# A Nanobody Against a Methanolinea Phosphoesterase

Target, a phosphoesterase from an unclassified Methanolinea, or possibly one domain of it: MLLGIMGDSHDHLPNLDKAVHEMNECSVDLILHTGDFISPFTIPALAKCDSRVIGVFGNNDGDRAMLTGKCKESGTVEIQGNFVDFCEGGWRVALLHGHEQKILADLIESGLFDLVVHGHTHKKALFRTGETLVLNPGEICGYLTGDATVATVDMRTKDARFINL

Starting nanobody: QVQLVESGGGLVQAGGSLRLSCAASGSIPGETYMGWYRQAPGKERELVAAINRYGYTDYADSVKGRFTISRDNAKNTVYLQMNSLKPEDTAVYYCNFKGIYPGEDYIEHYSYWGKGTPVTVSS

The target's site combined helix residues, including Leu13, Pro40, Phe41 and Lys70, with loops bearing His10, Asp11, Asp63, His122, Tyr143 and Leu144. The nanobody's CDR2 loop lay around Phe41, CDR1 reached both aspartates, and CDR3 covered the two histidines and Tyr143.

All structures and binding effects here were model predictions, not experimental findings. Every change was made in the nanobody, and numbering ran sequentially along each chain rather than by an antibody scheme.

## Around Phe41 and Tyr143

Round 1 changed tyrosine 33 to asparagine in CDR1 and threonine 57 to tyrosine in CDR2, and predicted binding worsened. Tyr33 had rested against the target's Ser39 and Phe41 and hydrogen-bonded to Asp63, while Thr57 only grazed Phe41. The variant could not be placed reliably. Asparagine may have been too short to replace the tyrosine, but either change could have been responsible.

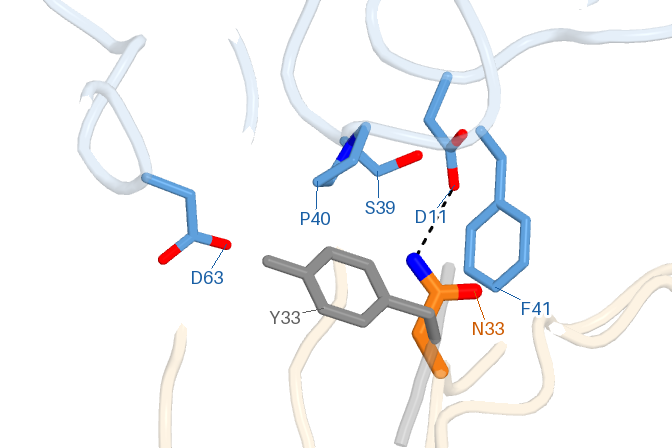
Tyrosine 33 to asparagine near target Ser39, Phe41 and Asp63, with the old side chain gray, the new one orange and target residues blue. Throughout, dashed lines are the polar contacts of just the one model drawn; the text goes by what most predictions agree on, which may be fewer bonds.

Round 2 brought alanine 50 to isoleucine and isoleucine 51 to phenylalanine, both in CDR2: a better predicted binder. Ala50 had touched the target's Phe41, and the larger, nonpolar Ile50 also reached Pro40. Position 51 only brushed Phe41 before and after, and the nanobody's Tyr33 lost its contact with that ring. The pair entered the running best, with neither change isolated.

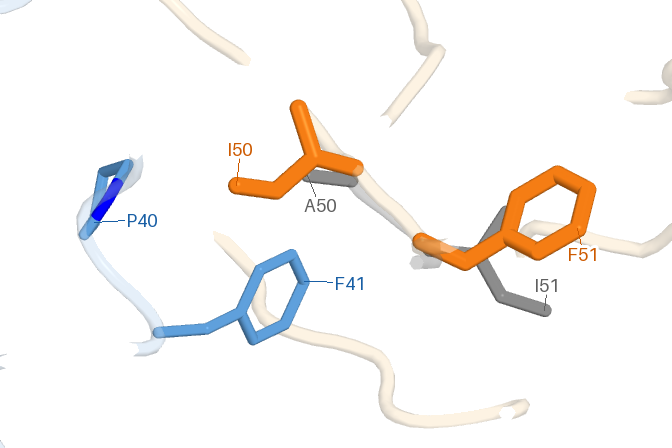
Alanine 50 to isoleucine and isoleucine 51 to phenylalanine, with target Pro40 and Phe41.

When round 3 changed isoleucine 100 to lysine in CDR3, the modelled complex was far weaker. Ile100 had lain against the target's Tyr143, and the variant had no dependable pose. A flexible, charged side chain was probably a poor substitute for a compact hydrocarbon beside that ring.

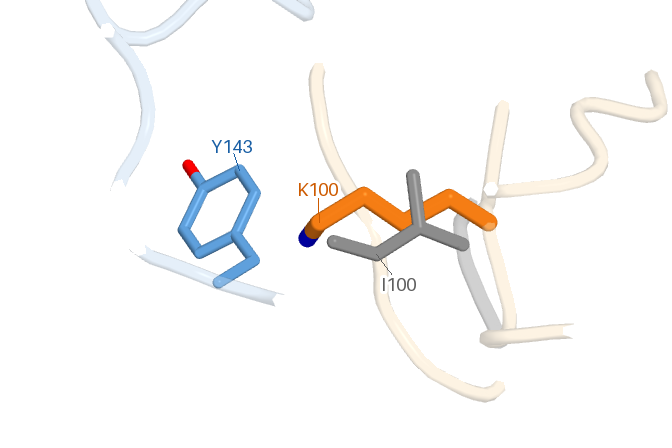
Isoleucine 100 to lysine, with target Tyr143.

In round 4, the predicted outcome of changing asparagine 52 to threonine in CDR2 was a large loss. Asn52 had packed against the target's Phe41, and no trustworthy arrangement emerged with threonine. Both residues are small and polar, so the particular shape of asparagine may have mattered.

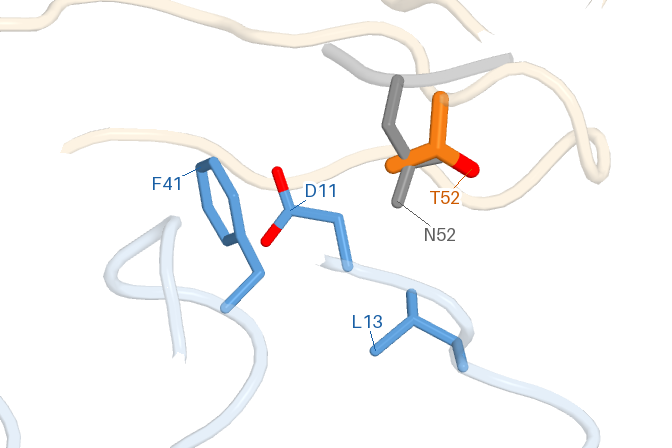
Asparagine 52 to threonine, with target Asp11, Leu13 and Phe41.

## CDR2 against the helices

Predicted binding improved in round 5, which changed tyrosine 56 to leucine. The tyrosine had touched the target's Leu13 and Phe41, whereas leucine touched only Phe41. A smaller, wholly nonpolar side chain may have fitted the ring more comfortably, though the contacts alone did not explain the gain. Leu56 joined the running best.

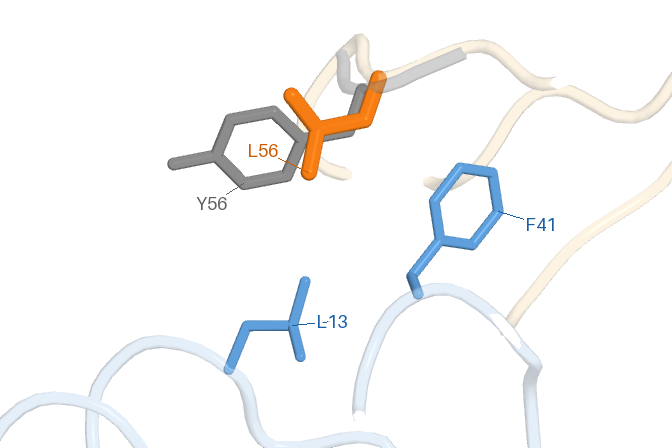
Tyrosine 56 to leucine, with target Leu13 and Phe41.

Round 6 paired leucine 56 to lysine with aspartate 58 to asparagine: a much worse predicted binder. Both positions still met the target's Phe41, and Lys56 also reached Leu13, but neutral Asn58 lacked the salt bridge that Asp58 had made with the target's Lys70. Losing that bridge, placing a charge by a hydrophobic patch, or both could have accounted for the decline.

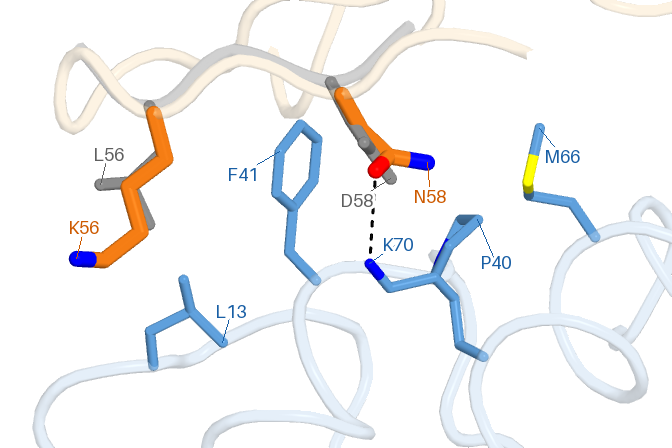
Leucine 56 to lysine and aspartate 58 to asparagine, with target Leu13, Phe41 and Lys70.

When round 7 changed isoleucine 50 back to alanine, the modelled complex was about as tight as the running best. Alanine kept the contact with the target's Phe41 and gave up Pro40. That extra reach therefore seemed to add little, hinting that Phe51 had contributed in round 2. The running best retained Ile50.

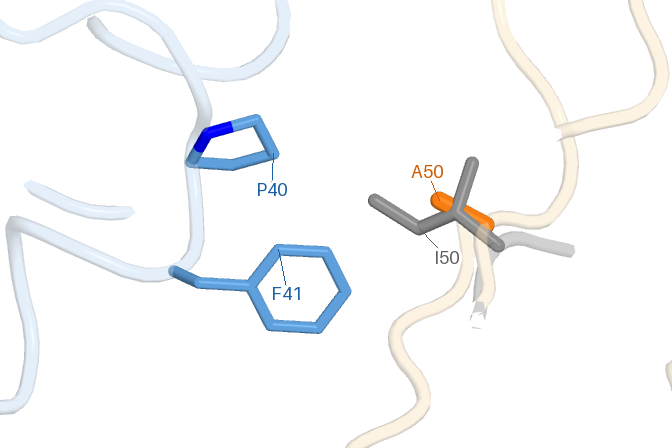
Isoleucine 50 to alanine, with target Pro40 and Phe41.

## The Asp11 and Tyr143 loops

Round 8 combined threonine 32 to valine in CDR1 with isoleucine 100 to lysine, and the predicted outcome was a loss. Val32 touched the target's Asp11 as threonine had, and Lys100 lay against Tyr143, but the nanobody's Tyr33 lost its hydrogen bond to Asp63. Given round 3, lysine was the likelier cause.

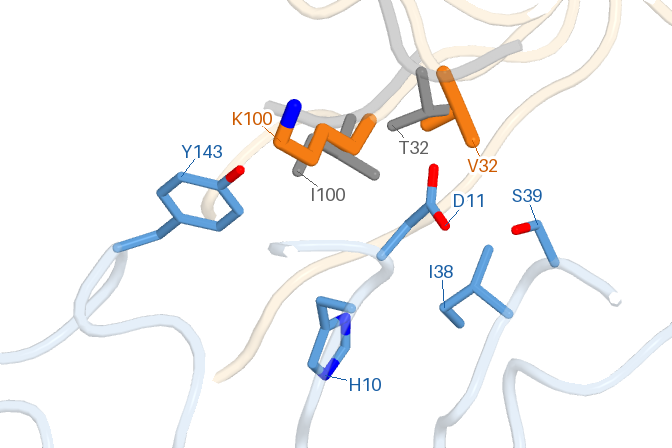
Threonine 32 to valine and isoleucine 100 to lysine, with target Asp11, Ile38 and Tyr143.

In round 9, with glycine 103 changed to leucine in CDR3, predicted binding held roughly steady. Either residue made only glancing contact with the target's Leu144, so the added hydrocarbon apparently found little to bury itself against. The running best kept its glycine.

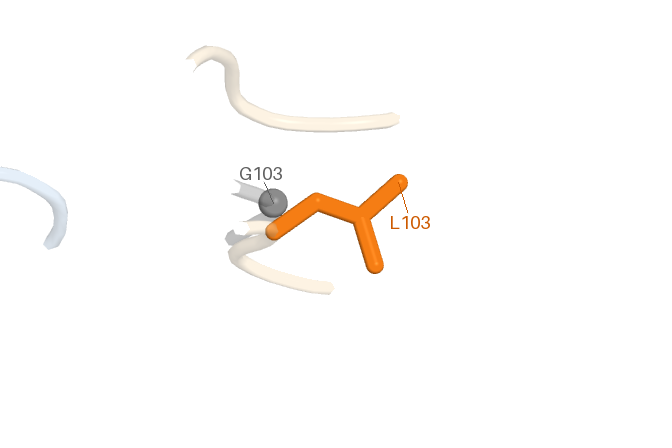
Glycine 103 to leucine, with no target residue near enough to be drawn.

## CDR2 along Phe41

Round 10 introduced leucine 56 to proline and threonine 57 to leucine: a far worse predicted binder. Leu56 had packed against the target's Phe41, with Thr57 at its margin, and the variant's placement was uncertain. Proline restricts the backbone and may have distorted CDR2. Alternatively, position 57 may have resisted bulk, as it had also been enlarged in round 1.

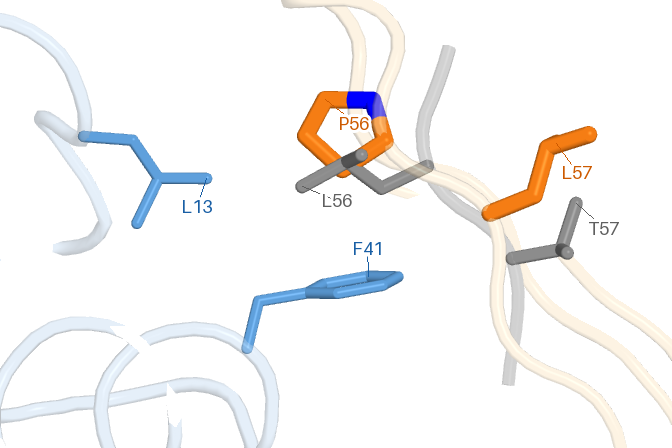
Leucine 56 to proline and threonine 57 to leucine, with target Leu13 and Phe41.

When round 11 changed asparagine 52 to tyrosine and glutamate 104 to alanine, the modelled complex was much weaker. No reliable pose was found. Glu104, in CDR3, had scarcely met the target's Leu144, whereas Asn52 had sat against Phe41. Together with round 4, this suggested a need for asparagine's shape at 52, although the alanine's effect was not separated.

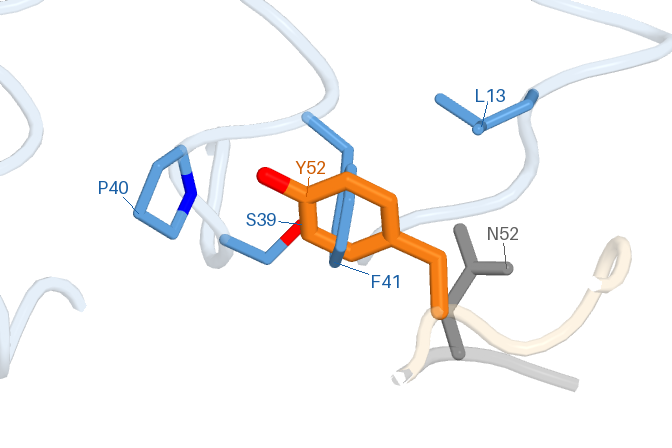
Asparagine 52 to tyrosine, laid onto the earlier design's pose, with target Leu13, Ser39, Pro40 and Phe41.

In round 12, the predicted outcome of phenylalanine 51 to valine with aspartate 58 to proline was a large loss. The variant lacked a credible pose. Phe51 had hardly touched the target, but Asp58 had met both Phe41 and Lys70. Proline removed the charge needed for that salt bridge and may have strained the backbone, while valine could have altered the support for CDR2.

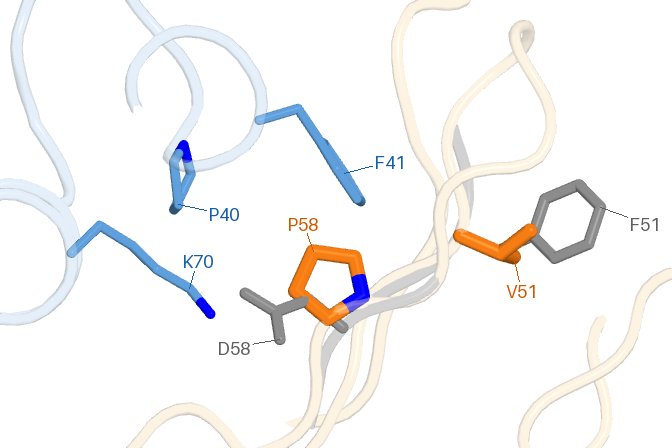
Phenylalanine 51 to valine and aspartate 58 to proline, laid onto the earlier design's pose, with target Pro40, Phe41 and Lys70.

## CDR3 at Tyr143 and the histidines

Round 13 changed threonine 32 to valine and proline 102 to isoleucine, and predicted binding improved. Val32 stayed against the target's Asp11. Pro102 had only skimmed Tyr143 and Leu144, whereas Ile102 packed onto Tyr143, a plausible match of hydrocarbon to aromatic ring.

Elsewhere, the nanobody's Arg53 and Tyr54 gained hydrogen bonds to the backbone of target Asp11. Its Ile50 left Pro40, and its Asp61 no longer sat near the target's like-charged Glu73. The benefit could not be assigned to one change, and both passed into the running best.

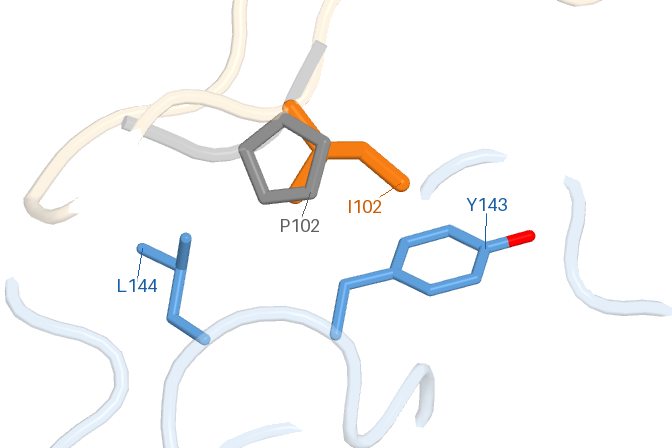
Proline 102 to isoleucine, with target Tyr143 and Leu144.

Round 14 brought valine 32 to tyrosine and isoleucine 107 to tyrosine: a much worse predicted binder. Ile107 had nestled among the target's His10, His122, Tyr143 and Leu144, with a backbone hydrogen bond to Asn60. Tyr107 hydrogen-bonded to His122 but lost Tyr143 and Asn60, while Tyr32 touched Ile38 as well as Asp11.

New contacts appeared elsewhere, including a hydrogen bond from the nanobody's Tyr37 to target Asp63, but both bonds to the Asp11 backbone disappeared. One or both bulky rings may have shifted the fit.

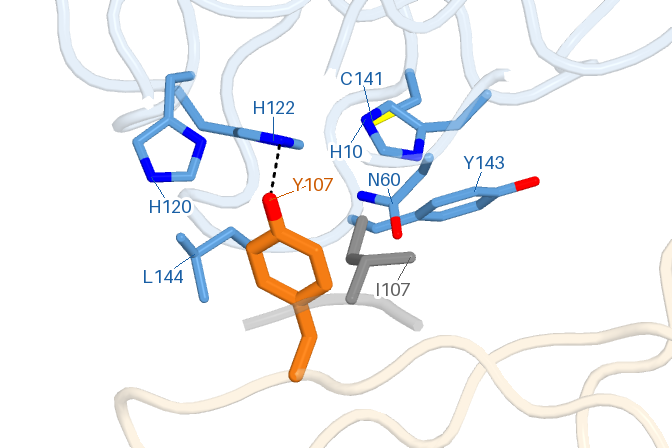
Isoleucine 107 to tyrosine, with target His10, Asn60, His122, Tyr143 and Leu144.

When round 15 changed isoleucine 107 to valine and histidine 109 to lysine, the modelled complex was far weaker. The shorter Val107 lost only the target's Tyr143. Lys109 kept the contact with Ile38 and made a backbone hydrogen bond to Asn60, but lacked histidine's hydrogen bond to target His10. It formed a salt bridge with Asp63 while the nanobody's Lys98 lost its own, so the new charge pair was apparently just an exchange. The costs of the two changes were not separated.

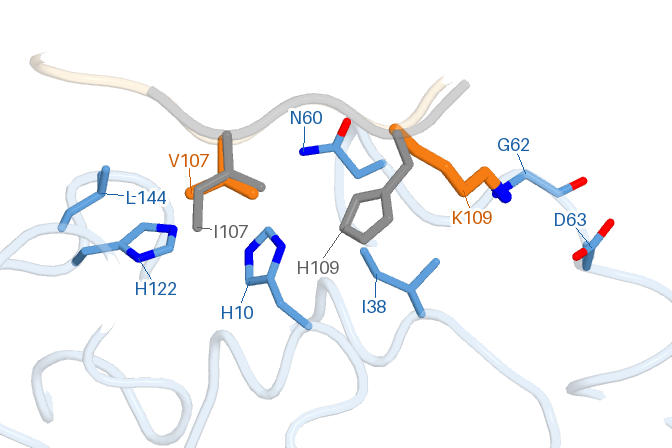
Isoleucine 107 to valine and histidine 109 to lysine, with target His10, Ile38, Asn60 and Asp63.

## The whole interface

The best design overall came from round 13: QVQLVESGGGLVQAGGSLRLSCAASGSIPGEVYMGWYRQAPGKERELVAIFNRYGLTDYADSVKGRFTISRDNAKNTVYLQMNSLKPEDTAVYYCNFKGIYIGEDYIEHYSYWGKGTPVTVSS

It carried Val32, Ile50, Phe51, Leu56 and Ile102. Its interface was modelled with confidence, and its predicted binding was far better than that of the starting nanobody.

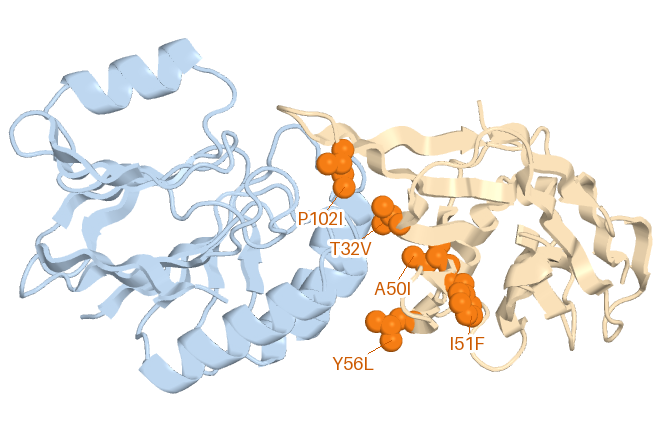
The final complex, with the target pale blue, the nanobody pale orange and side chains that differ from the start as orange spheres.

Around the target's Phe41, the predictions favored a nanobody with leucine rather than tyrosine at 56, asparagine at 52, and either isoleucine or alanine at 50, alongside Phe51. At the target's Tyr143, they favored aliphatic side chains, with isoleucine at 100, 102 and 107, though only position 100 was tested alone.

The favored design also paired the nanobody's Asp58 with target Lys70, Tyr33 and Lys98 with Asp63, His109 with His10, and Arg53 and Tyr54 with the Asp11 backbone. The predictions argued against lysine at 100 and threonine at 52. Less directly, from paired changes, they disfavored proline at 56 or 58, loss of the charge at 58, bulk at 57, tyrosine at 32 or 52, and replacement of Tyr33, Ile107 or His109.